Target, an RNA-binding S4 domain-containing protein from Bacillota: MDRRELLDRTAQDAEERLLLSRVWDKREQCRQRNIPAATDFLSPQEQAAAQRLLNALGMREGYAFSGGYEGAERRRLVFLPDWKDAPDEQEFTAVEARCRSRSSLTHRDFLGSLMALGLTRGKIGDILLTEGGCQVIVEPSVAEHLVQSWDSAGRERLTVAALPSLTALAPQAPVFTEVRDTVASLRLDGVASAGFGVSRGKAAEAIQRGAVQVNHTVCLKPDKPVAAGDVITCRGWGRCVLGSVGSPTRKGRLPIIIQRYS

Starting minibinder: MDWKKYLEKAGNDYKKGVGLVFVELQKRFLSGEISDEEIHEIFKEMHKYLKKEVNDKEVIKKFQKLAEQMILFMEEVKSQ

This is the structural model for those sequences.
């Protein structure tokens, strides 16, 4: 199956097709040079799109998603030659930015100031909020630039230094609330209705207009089966995860626990 | 090339043995006695061998670092 056919079949829109074209080029670069080749940092949505292309190519090995620590949301897709099993940790570093006092800056404040330095989002990994500021994962060449040039965010001045190793990262556990409900079946519309606190009809409408993603891929089918661990996002409503599915009740309904993220 | 011969010269010191293999690879590459394709095949064979028969993370790390460095060196030589 040729490149054009696979990209057309796999991509859900023009922006995604450009991403998948770059993924294809990195795969070819690795094959031709016999040395690892990596994309920029990808969002969860971009990673899901890349995974669909890798699945369509029948690839079960020879790549890894890596964001510098376990649990990273933004990750680079790294293609690996047959003499290597995993990306090197040295391909990532982190900088720590500290305010003079306890920081009230948000993720958006830090991201905005990084973008103002001329960095694209693809050059920036996770931004981890800390009490005194944040930690940012980047490539080593970007880290040097940040230490030299990144001196403010919002109305705060920053002191920026490279972290000695990625073991110094302090990712915080995600904050969520539990939603407990029962559903007749594990349909996307029913689970999204419970998780986001909207009517089933409103959930189905959002799904059908393309506002809902399952595991970061757009899903248009309100009756799509979902399973424990599935991530459901909706533009304007946020993110929830189907955390668990209990045994059926005497009336055949399924108890569920959903993690709703703010 | 019989890369196991060079690996075995260091006995149980596999880190040294890996180094000896790469010294010989570089020598043969510069003299034109080994092709890119042969070198890449040796990388594949050595990786499989080291994982299966040595199974030592530090040895494997050294091998992988030298393999990458060798490829970059080969590219630099060919660009001149």
């Amino acid at each position: 199956m040729d490149r054009r056919e696979l990209l057309d079949r796999t991509a859900q829109d023009a922006e995604e097709r450009l991403l998948l074209s770059r993924v294809w080029d990195k795969r070819e670069q690795c094959r031709q040079r016999n040395i690892p080749a990596a994309t920029d940092f990808l969002s969860p949505q971009e990673q899901a799109a890349a995974q669909r292309l890798l699945n369509a190519l029948g690839m079960r090995e020879g790549y890894a998603f890596s964001g510098g620590y376990e649990g990273a949301e933004r990750r680079r897709l790294v293609f690996l030659p047959d003499w290597k099993d995993a990306p090197d940790e040295q391909e990532f570093t982190a900088v720590e930015a500290r305010c003079r006092s306890r920081s009230s800056l948000t993720h958006r404040d830090f991201l905005g100031s990084l973008m103002a330095l001329g960095l694209t989002r693809g050059k920036i990994g996770d931004i981890l909020l800390t009490e005194g500021g944040c930690q940012v994962i980047v490539e080593p060449s970007v880290a040097e630039h940040l230490v030299q040039s990144w001196d403010s965010a919002g109305r705060e001045r920053l002191t920026v230094a490279a972290l000695p190793s990625l073991t110094a990262l302090a990712p915080q556990a995600p904050v969520f609330t539990e939603v407990r409900d029962t559903v007749a079946s594990l349909r996307l519309d029913g689970v999204a209705s419970a998780g986001f606190g909207v009517s089933r009809g409103k959930a189905a409408e959002a799904i059908q207009r393309g506002a809902v993603q399952v595991n970061h891929t757009v899903c248009l089918k309100p009756d799509k089966p979902v399973a424990a661990g599935d991530v459901i996002t909706c533009r304007g409503w946020g993110r929830c995860v189907l955390g668990s599915v209990g045994s059926p009740t005497r009336k055949g309904r399924l108890p569920i626990i959903i993690q709703r993220y703010s | 090339m019989d890369w196991k011969k060079y690996l075995e010269k260091a006995g149980n010191d596999y880190k040294k043995g890996v180094g000896l293999v790469f010294v010989e690879l570089q020598k043969r590459f510069l003299s034109g006695e080994i092709s890119d394709e042969e070198i890449h095949e040796i990388f594949k064979e050595m990786h499989k061998y080291l994982k299966k028969e040595v199974n030592d993370k530090e040895v494997i790390k050294k091998f992988q670092k030298l393999a990458e460095q060798m490829i970059l060196f080969m590219e630099e030589v060919k660009s001149q």

Nothing here is measured: the structures are computed, and each verdict on binding rests on a predicted score for the interface.

## Design 1

The starting binder is the first template, and it receives H40->M and H47->Y in helix 3, with A67->L and L72->G in helix 4. H40 hydrogen-bonds to target N34. H47 lies against target W83 and K84 and hydrogen-bonds to D85 and the backbone of D82. A67 contacts W83, while L72 only grazes target R33 and I35.

The set is predicted to be very harmful, and no reliable binding arrangement emerges. Lost hydrogen bonds, crowding at W83 and a helix loosened by glycine are all possible causes.

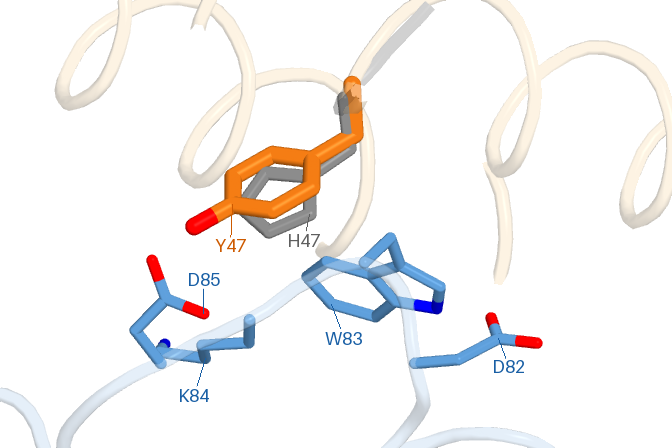
H47->Y overlaid on the template's pose near target D82, W83, K84 and D85, with the old side chain gray, the new one orange and the target's residues blue. Dashes in these pictures mark polar contacts in a single prediction; the text goes by what most predictions agree on, which may be fewer bonds.

## Design 2

The changes are F43->L, F63->K and E75->F. Both binder phenylalanines rest against target W83, and E75 forms a salt bridge with target R33.

By the score, this design is far inferior, and its placement on the target is uncertain. Lysine brings a charge into the nonpolar surroundings of W83, and phenylalanine cannot pair with the charge of R33. Either could be costly, but the three changes cannot be judged separately.

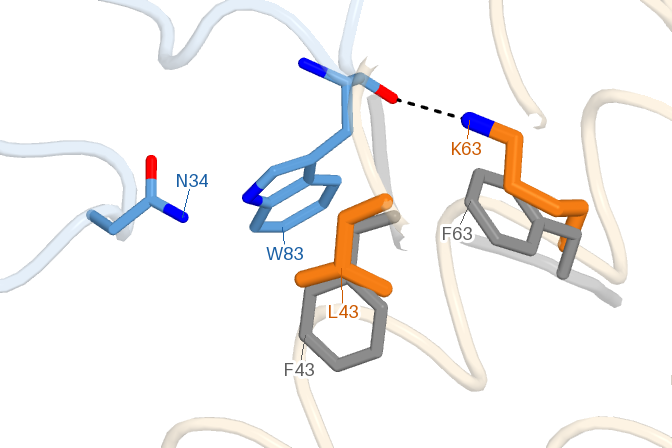
F43->L and F63->K, shown with target N34 and W83.

## Design 3

Q64->F is made alone. In the template, this helix 4 glutamine lies along target W83 and K84 and hydrogen-bonds to the W83 backbone.

The change is expected to hurt badly, leaving no trustworthy model of the complex. A phenyl ring cannot replace the amide's hydrogen bond, and it may also be too bulky for the site.

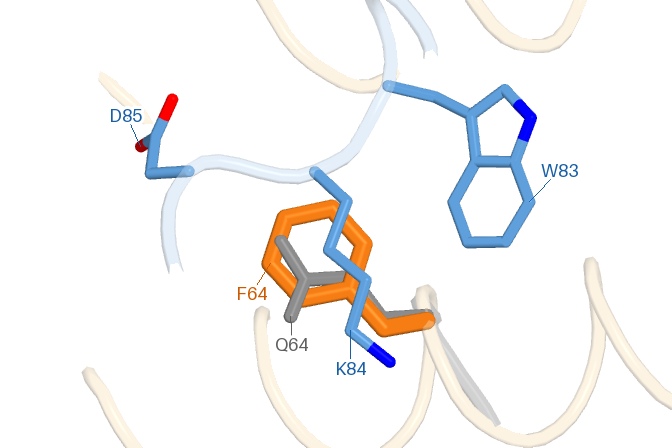
Q64->F overlaid on the template's pose beside target W83, K84 and D85.

## Design 4

Q64->L puts a different side chain in place of the same glutamine, with its backbone hydrogen bond and its contacts to target W83 and K84.

Leucine is also predicted to be very harmful, again without a dependable pose. Since it is close to glutamine in size, bulk alone is an unlikely explanation. Both replacements lack the amide, which suggests that the bond to the target's backbone helps fix the binder in place.

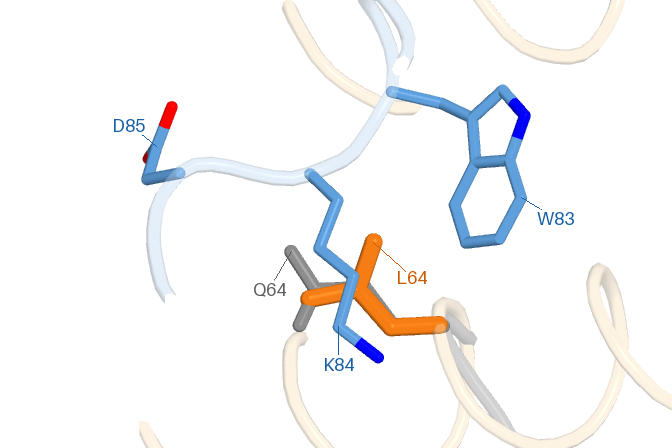
Q64->L overlaid on the template's pose beside target W83, K84 and D85.

## Design 5

This design combines F43->Y, F63->Y, A67->E and E68->L. Binder F43, F63 and A67 all touch target W83. E68 makes a salt bridge with target K84 but also sits near the like charge of D88.

The combination is expected to hurt greatly, and the binder finds no convincing position. Two hydroxyls and a carboxylate may make the pocket around W83 too polar and too tight, although the change at 68 could contribute.

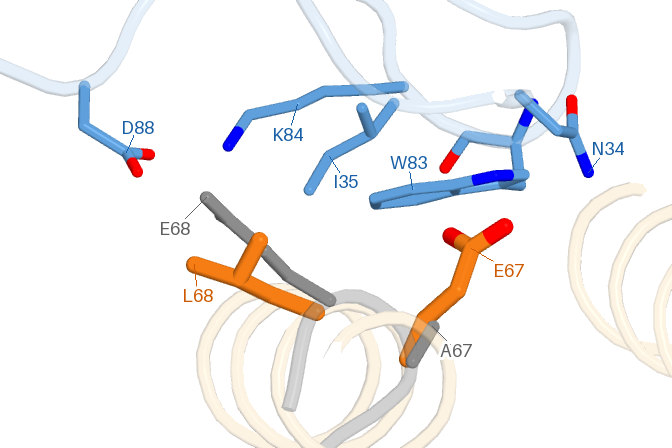
E68->L and A67->E overlaid on the template's pose, with target N34, I35, W83, K84 and D88.

## Design 6

The only change is H40->N. The binder's histidine touches target N34 and forms a hydrogen bond with it.

The swap is predicted to be helpful, and this design becomes the template. N40 keeps both the contact and the bond, so the contacts do not explain the gain. Perhaps the smaller amide, which can both donate and accept, meets N34 at a better angle.

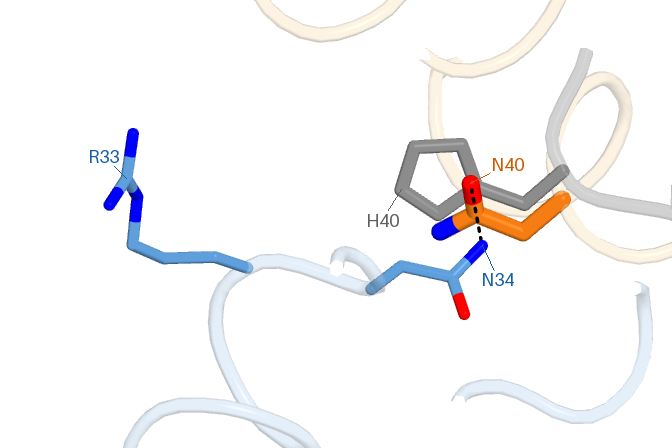
H40->N, shown with target R33 and N34.

## Design 7

Y49->F, E68->Y and I71->S are added together. Y49, in helix 3, has no lasting contact with the target. In this template, E68 is notable only for its nearness to the like charge of target D88. I71 lies against target N34, I35 and W83.

The result is superior by the score, and all three changes pass into the template. Y68 now spreads across target I35, P36 and W83. S71 only brushes R33, N34 and I35, F49 stays out of contact, and binder E75 settles against target R33. Trading a repelled charge for a ring that spans two target loops is a plausible source of the gain, and the smaller serine may make room for it. No single change is isolated, however.

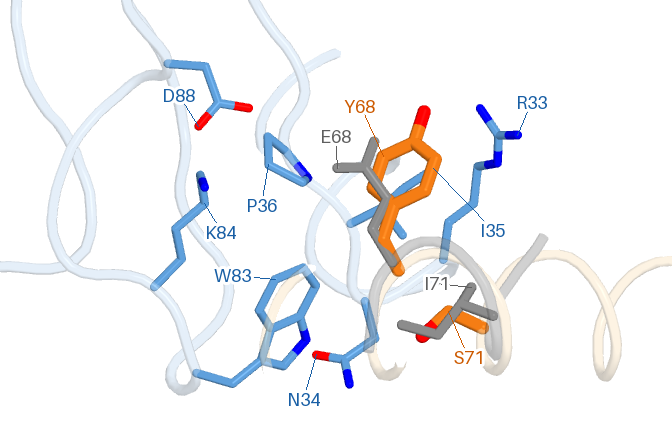
E68->Y and I71->S among target R33, N34, I35, P36, W83, K84 and D88.

## Design 8

The changes are Y6->E, R28->E, F43->L and E76->K. Binder positions 6, 28 and 76, in helices 1, 2 and 4, make no consistent contact with the target. F43 rests on target W83.

Together they are expected to help, and all four are carried into the next template. L43 still touches W83, the other three remain out of contact, and binder S71 gains a hydrogen bond to the backbone of target N34. Leucine may let the helices sit a little differently, or the new charges may act indirectly. F43->L was also part of design 2, so that result does not rule out leucine here.

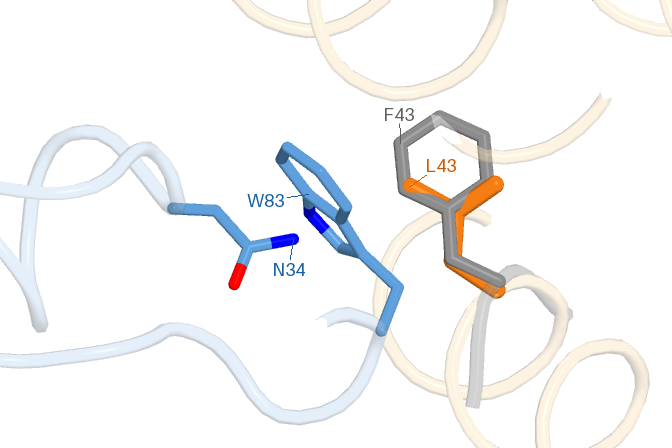
F43->L, shown with target N34 and W83.

## Design 9

L43->A, K44->Y, K51->M and Q64->P enter together. Binder L43 contacts target W83, K44 lies against D82, and K51 forms a salt bridge with D85. Q64 holds the W83 backbone and touches K84.

The score marks this design as far inferior, and the binder moves to another surface. There, A43 touches target P164, Y44 meets E96, R98, T159 and A161, and P64 meets E144, V147 and A162. M51 has no regular partner. The original site probably loses too much at once: nonpolar cover, a salt bridge and the Q64 hydrogen bond. Proline may also distort helix 4.

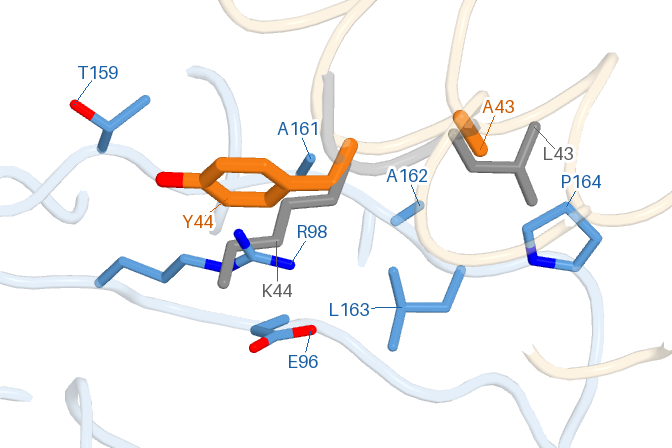
K44->Y and L43->A, with the template laid onto the new pose near target E96, R98, T159, A161 and P164.

## Design 10

Y68->W is the sole change. The binder's tyrosine covers target I35, P36 and W83.

Tryptophan is predicted to be harmless, with no clear benefit, so the template keeps Y68. W68 touches the same three residues. This patch appears to accept either broad aromatic ring, and the tyrosine hydroxyl seems dispensable.

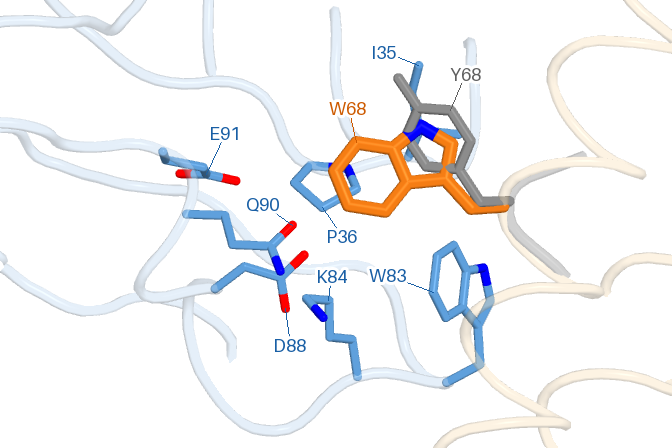
Y68->W near target I35, P36, W83, K84, D88 and Q90.

## Design 11

This design makes L43->F, Y68->K and L72->E. Binder L43 touches target W83, Y68 spans I35, P36 and W83, and L72 makes glancing contact with R33 and I35.

These changes are expected to hurt a great deal and are dropped. F43 still meets W83, and K68 reaches I35 and W83 but loses P36. Binder E72 and S71 now both lie against I35. A thin, flexible lysine probably covers the patch less well than either ring, and two new charges end up beside a nonpolar isoleucine. The return to F43 may share the cost.

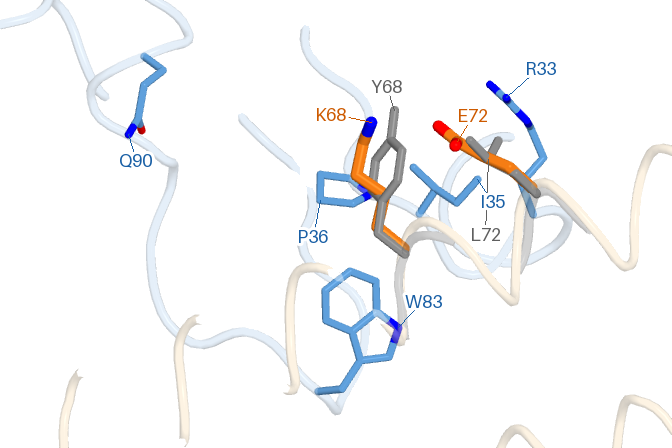
Y68->K and L72->E among target R33, I35, P36, W83 and Q90.

## Design 12

The changes are H47->R, A67->D, L72->F and E75->D. Binder H47 bonds to the backbone of target D82 and lies against W83 and K84. A67 touches W83, L72 skims R33 and I35, and E75 rests against R33 in a salt bridge.

The predicted effect is very harmful, and the complex cannot be modelled with confidence. Aspartate at 67 would press a charge against the tryptophan ring, and arginine may be too long to reproduce the histidine's bond. Neither explanation is tested alone.

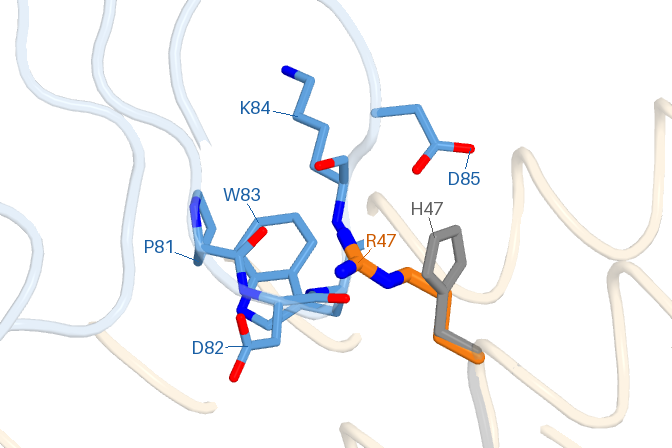
H47->R overlaid on the template's pose beside target P81, D82, W83, K84 and D85.

## Design 13

N40->K is combined with A67->D and E75->D. In the template, these positions hydrogen-bond to target N34, touch W83 and pair with R33, respectively.

Against the template, the design is far inferior by the score and has no credible pose. It shares both aspartates with design 12, which casts suspicion on them without separating them. D75 keeps the charge but may fall short of R33, and aspartate suits helices less well than alanine or glutamate. K40 may also disrupt the pairing with N34.

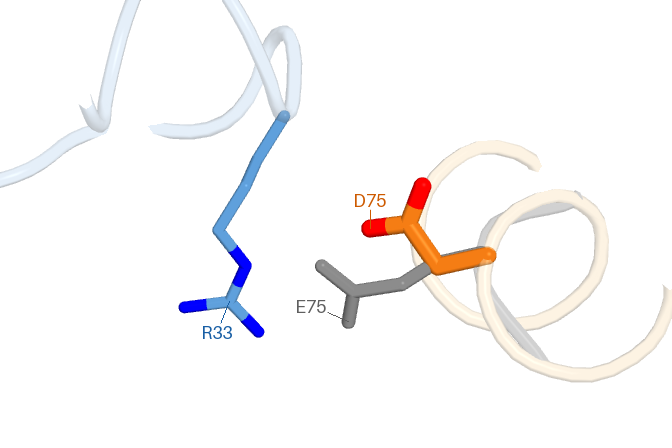
E75->D overlaid on the template's pose beside target R33.

## Design 14

The changes are N40->R, K44->I, F63->L and A67->S. Binder N40 bonds to target N34, K44 touches D82, and F63 and A67 both contact W83.

The group is expected to hurt severely, and the binder is modelled at a different site. R40 touches target N215, I44 just reaches A228 and G229, and L63 and S67 have no persistent partners. Disturbing the N34 bond and the pocket around W83 together probably leaves too little to hold the original pose.

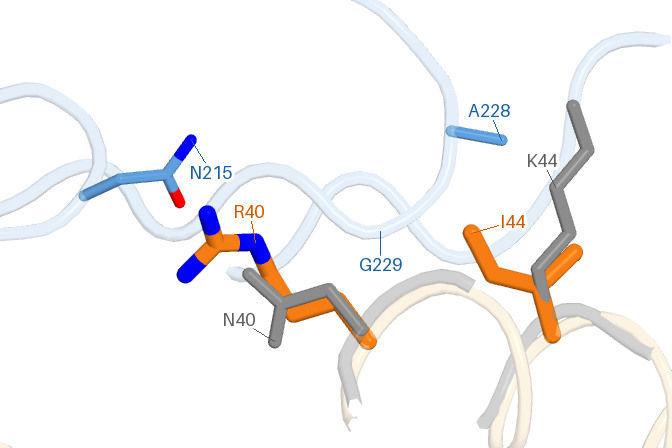
N40->R and K44->I, with the template laid onto the new pose near target N215, A228 and G229.

## Design 15

L43->F, Q64->L and L72->E are combined. Binder L43 touches target W83, Q64 bonds to the W83 backbone and lies along K84, and L72 sits at the fringe of R33 and I35.

The trio is predicted to be very harmful, with no well-defined complex. Design 11 also carried F43 and E72 yet stayed at the site, whereas Q64->L alone unsettled the pose in design 4. The missing glutamine is therefore the likeliest cause of the lost pose.

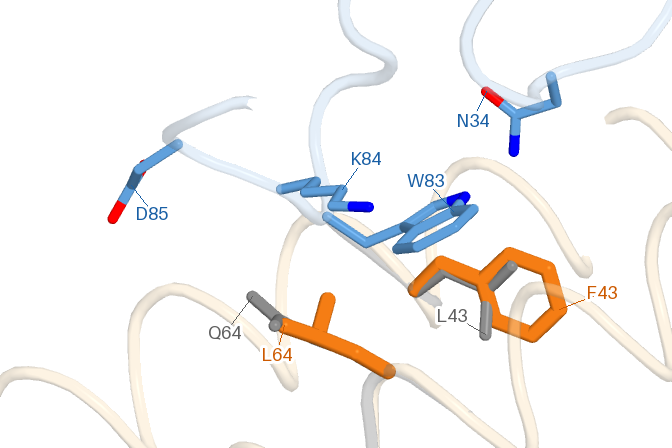
Q64->L and L43->F overlaid on the template's pose, with target N34, W83, K84 and D85.

## The resulting binder

Design 8 is the best overall, far superior to the start by the score, with a confidently predicted interface. It carries Y6->E, R28->E, H40->N, F43->L, Y49->F, E68->Y, I71->S and E76->K.

Its sequence: MDWKKELEKAGNDYKKGVGLVFVELQKEFLSGEISDEEINEILKEMHKFLKKEVNDKEVIKKFQKLAYQMSLFMEKVKSQ

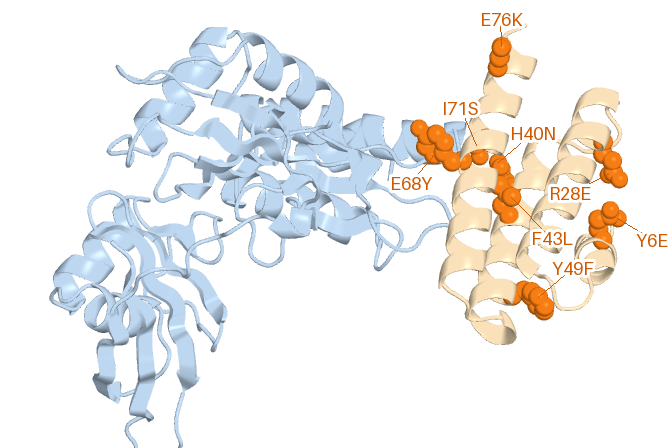
The whole final complex, with the target pale blue, the binder pale orange and the side chains that differ from the start as orange spheres.

## What the target wants

The predictions favor a binder whose helices 3 and 4 surround target W83 and engage both its loop and the neighboring stretch from R33 to P36. Binder L43, F63 and the small A67 supply nonpolar contact with W83. A broad aromatic at 68, either tyrosine or tryptophan, extends that cover to target I35 and P36.

Polar side chains appear to set the alignment. Glutamine at 64, bonded to the W83 backbone, has the clearest support, and asparagine is preferred to histidine at 40, opposite target N34. The best design also has H47 bonded to the D82 backbone and S71 to the N34 backbone. At the rim, binder K44 lies against target D82, K51 pairs with D85, and E75 pairs with R33.

Above all, the predictions argue against nonpolar replacements for Q64. With less certainty, because these changes came only in groups, they disfavor larger or polar residues at 67, replacing F63 or H47, long basic side chains at 40, lysine at 68, and shortening or neutralizing E75.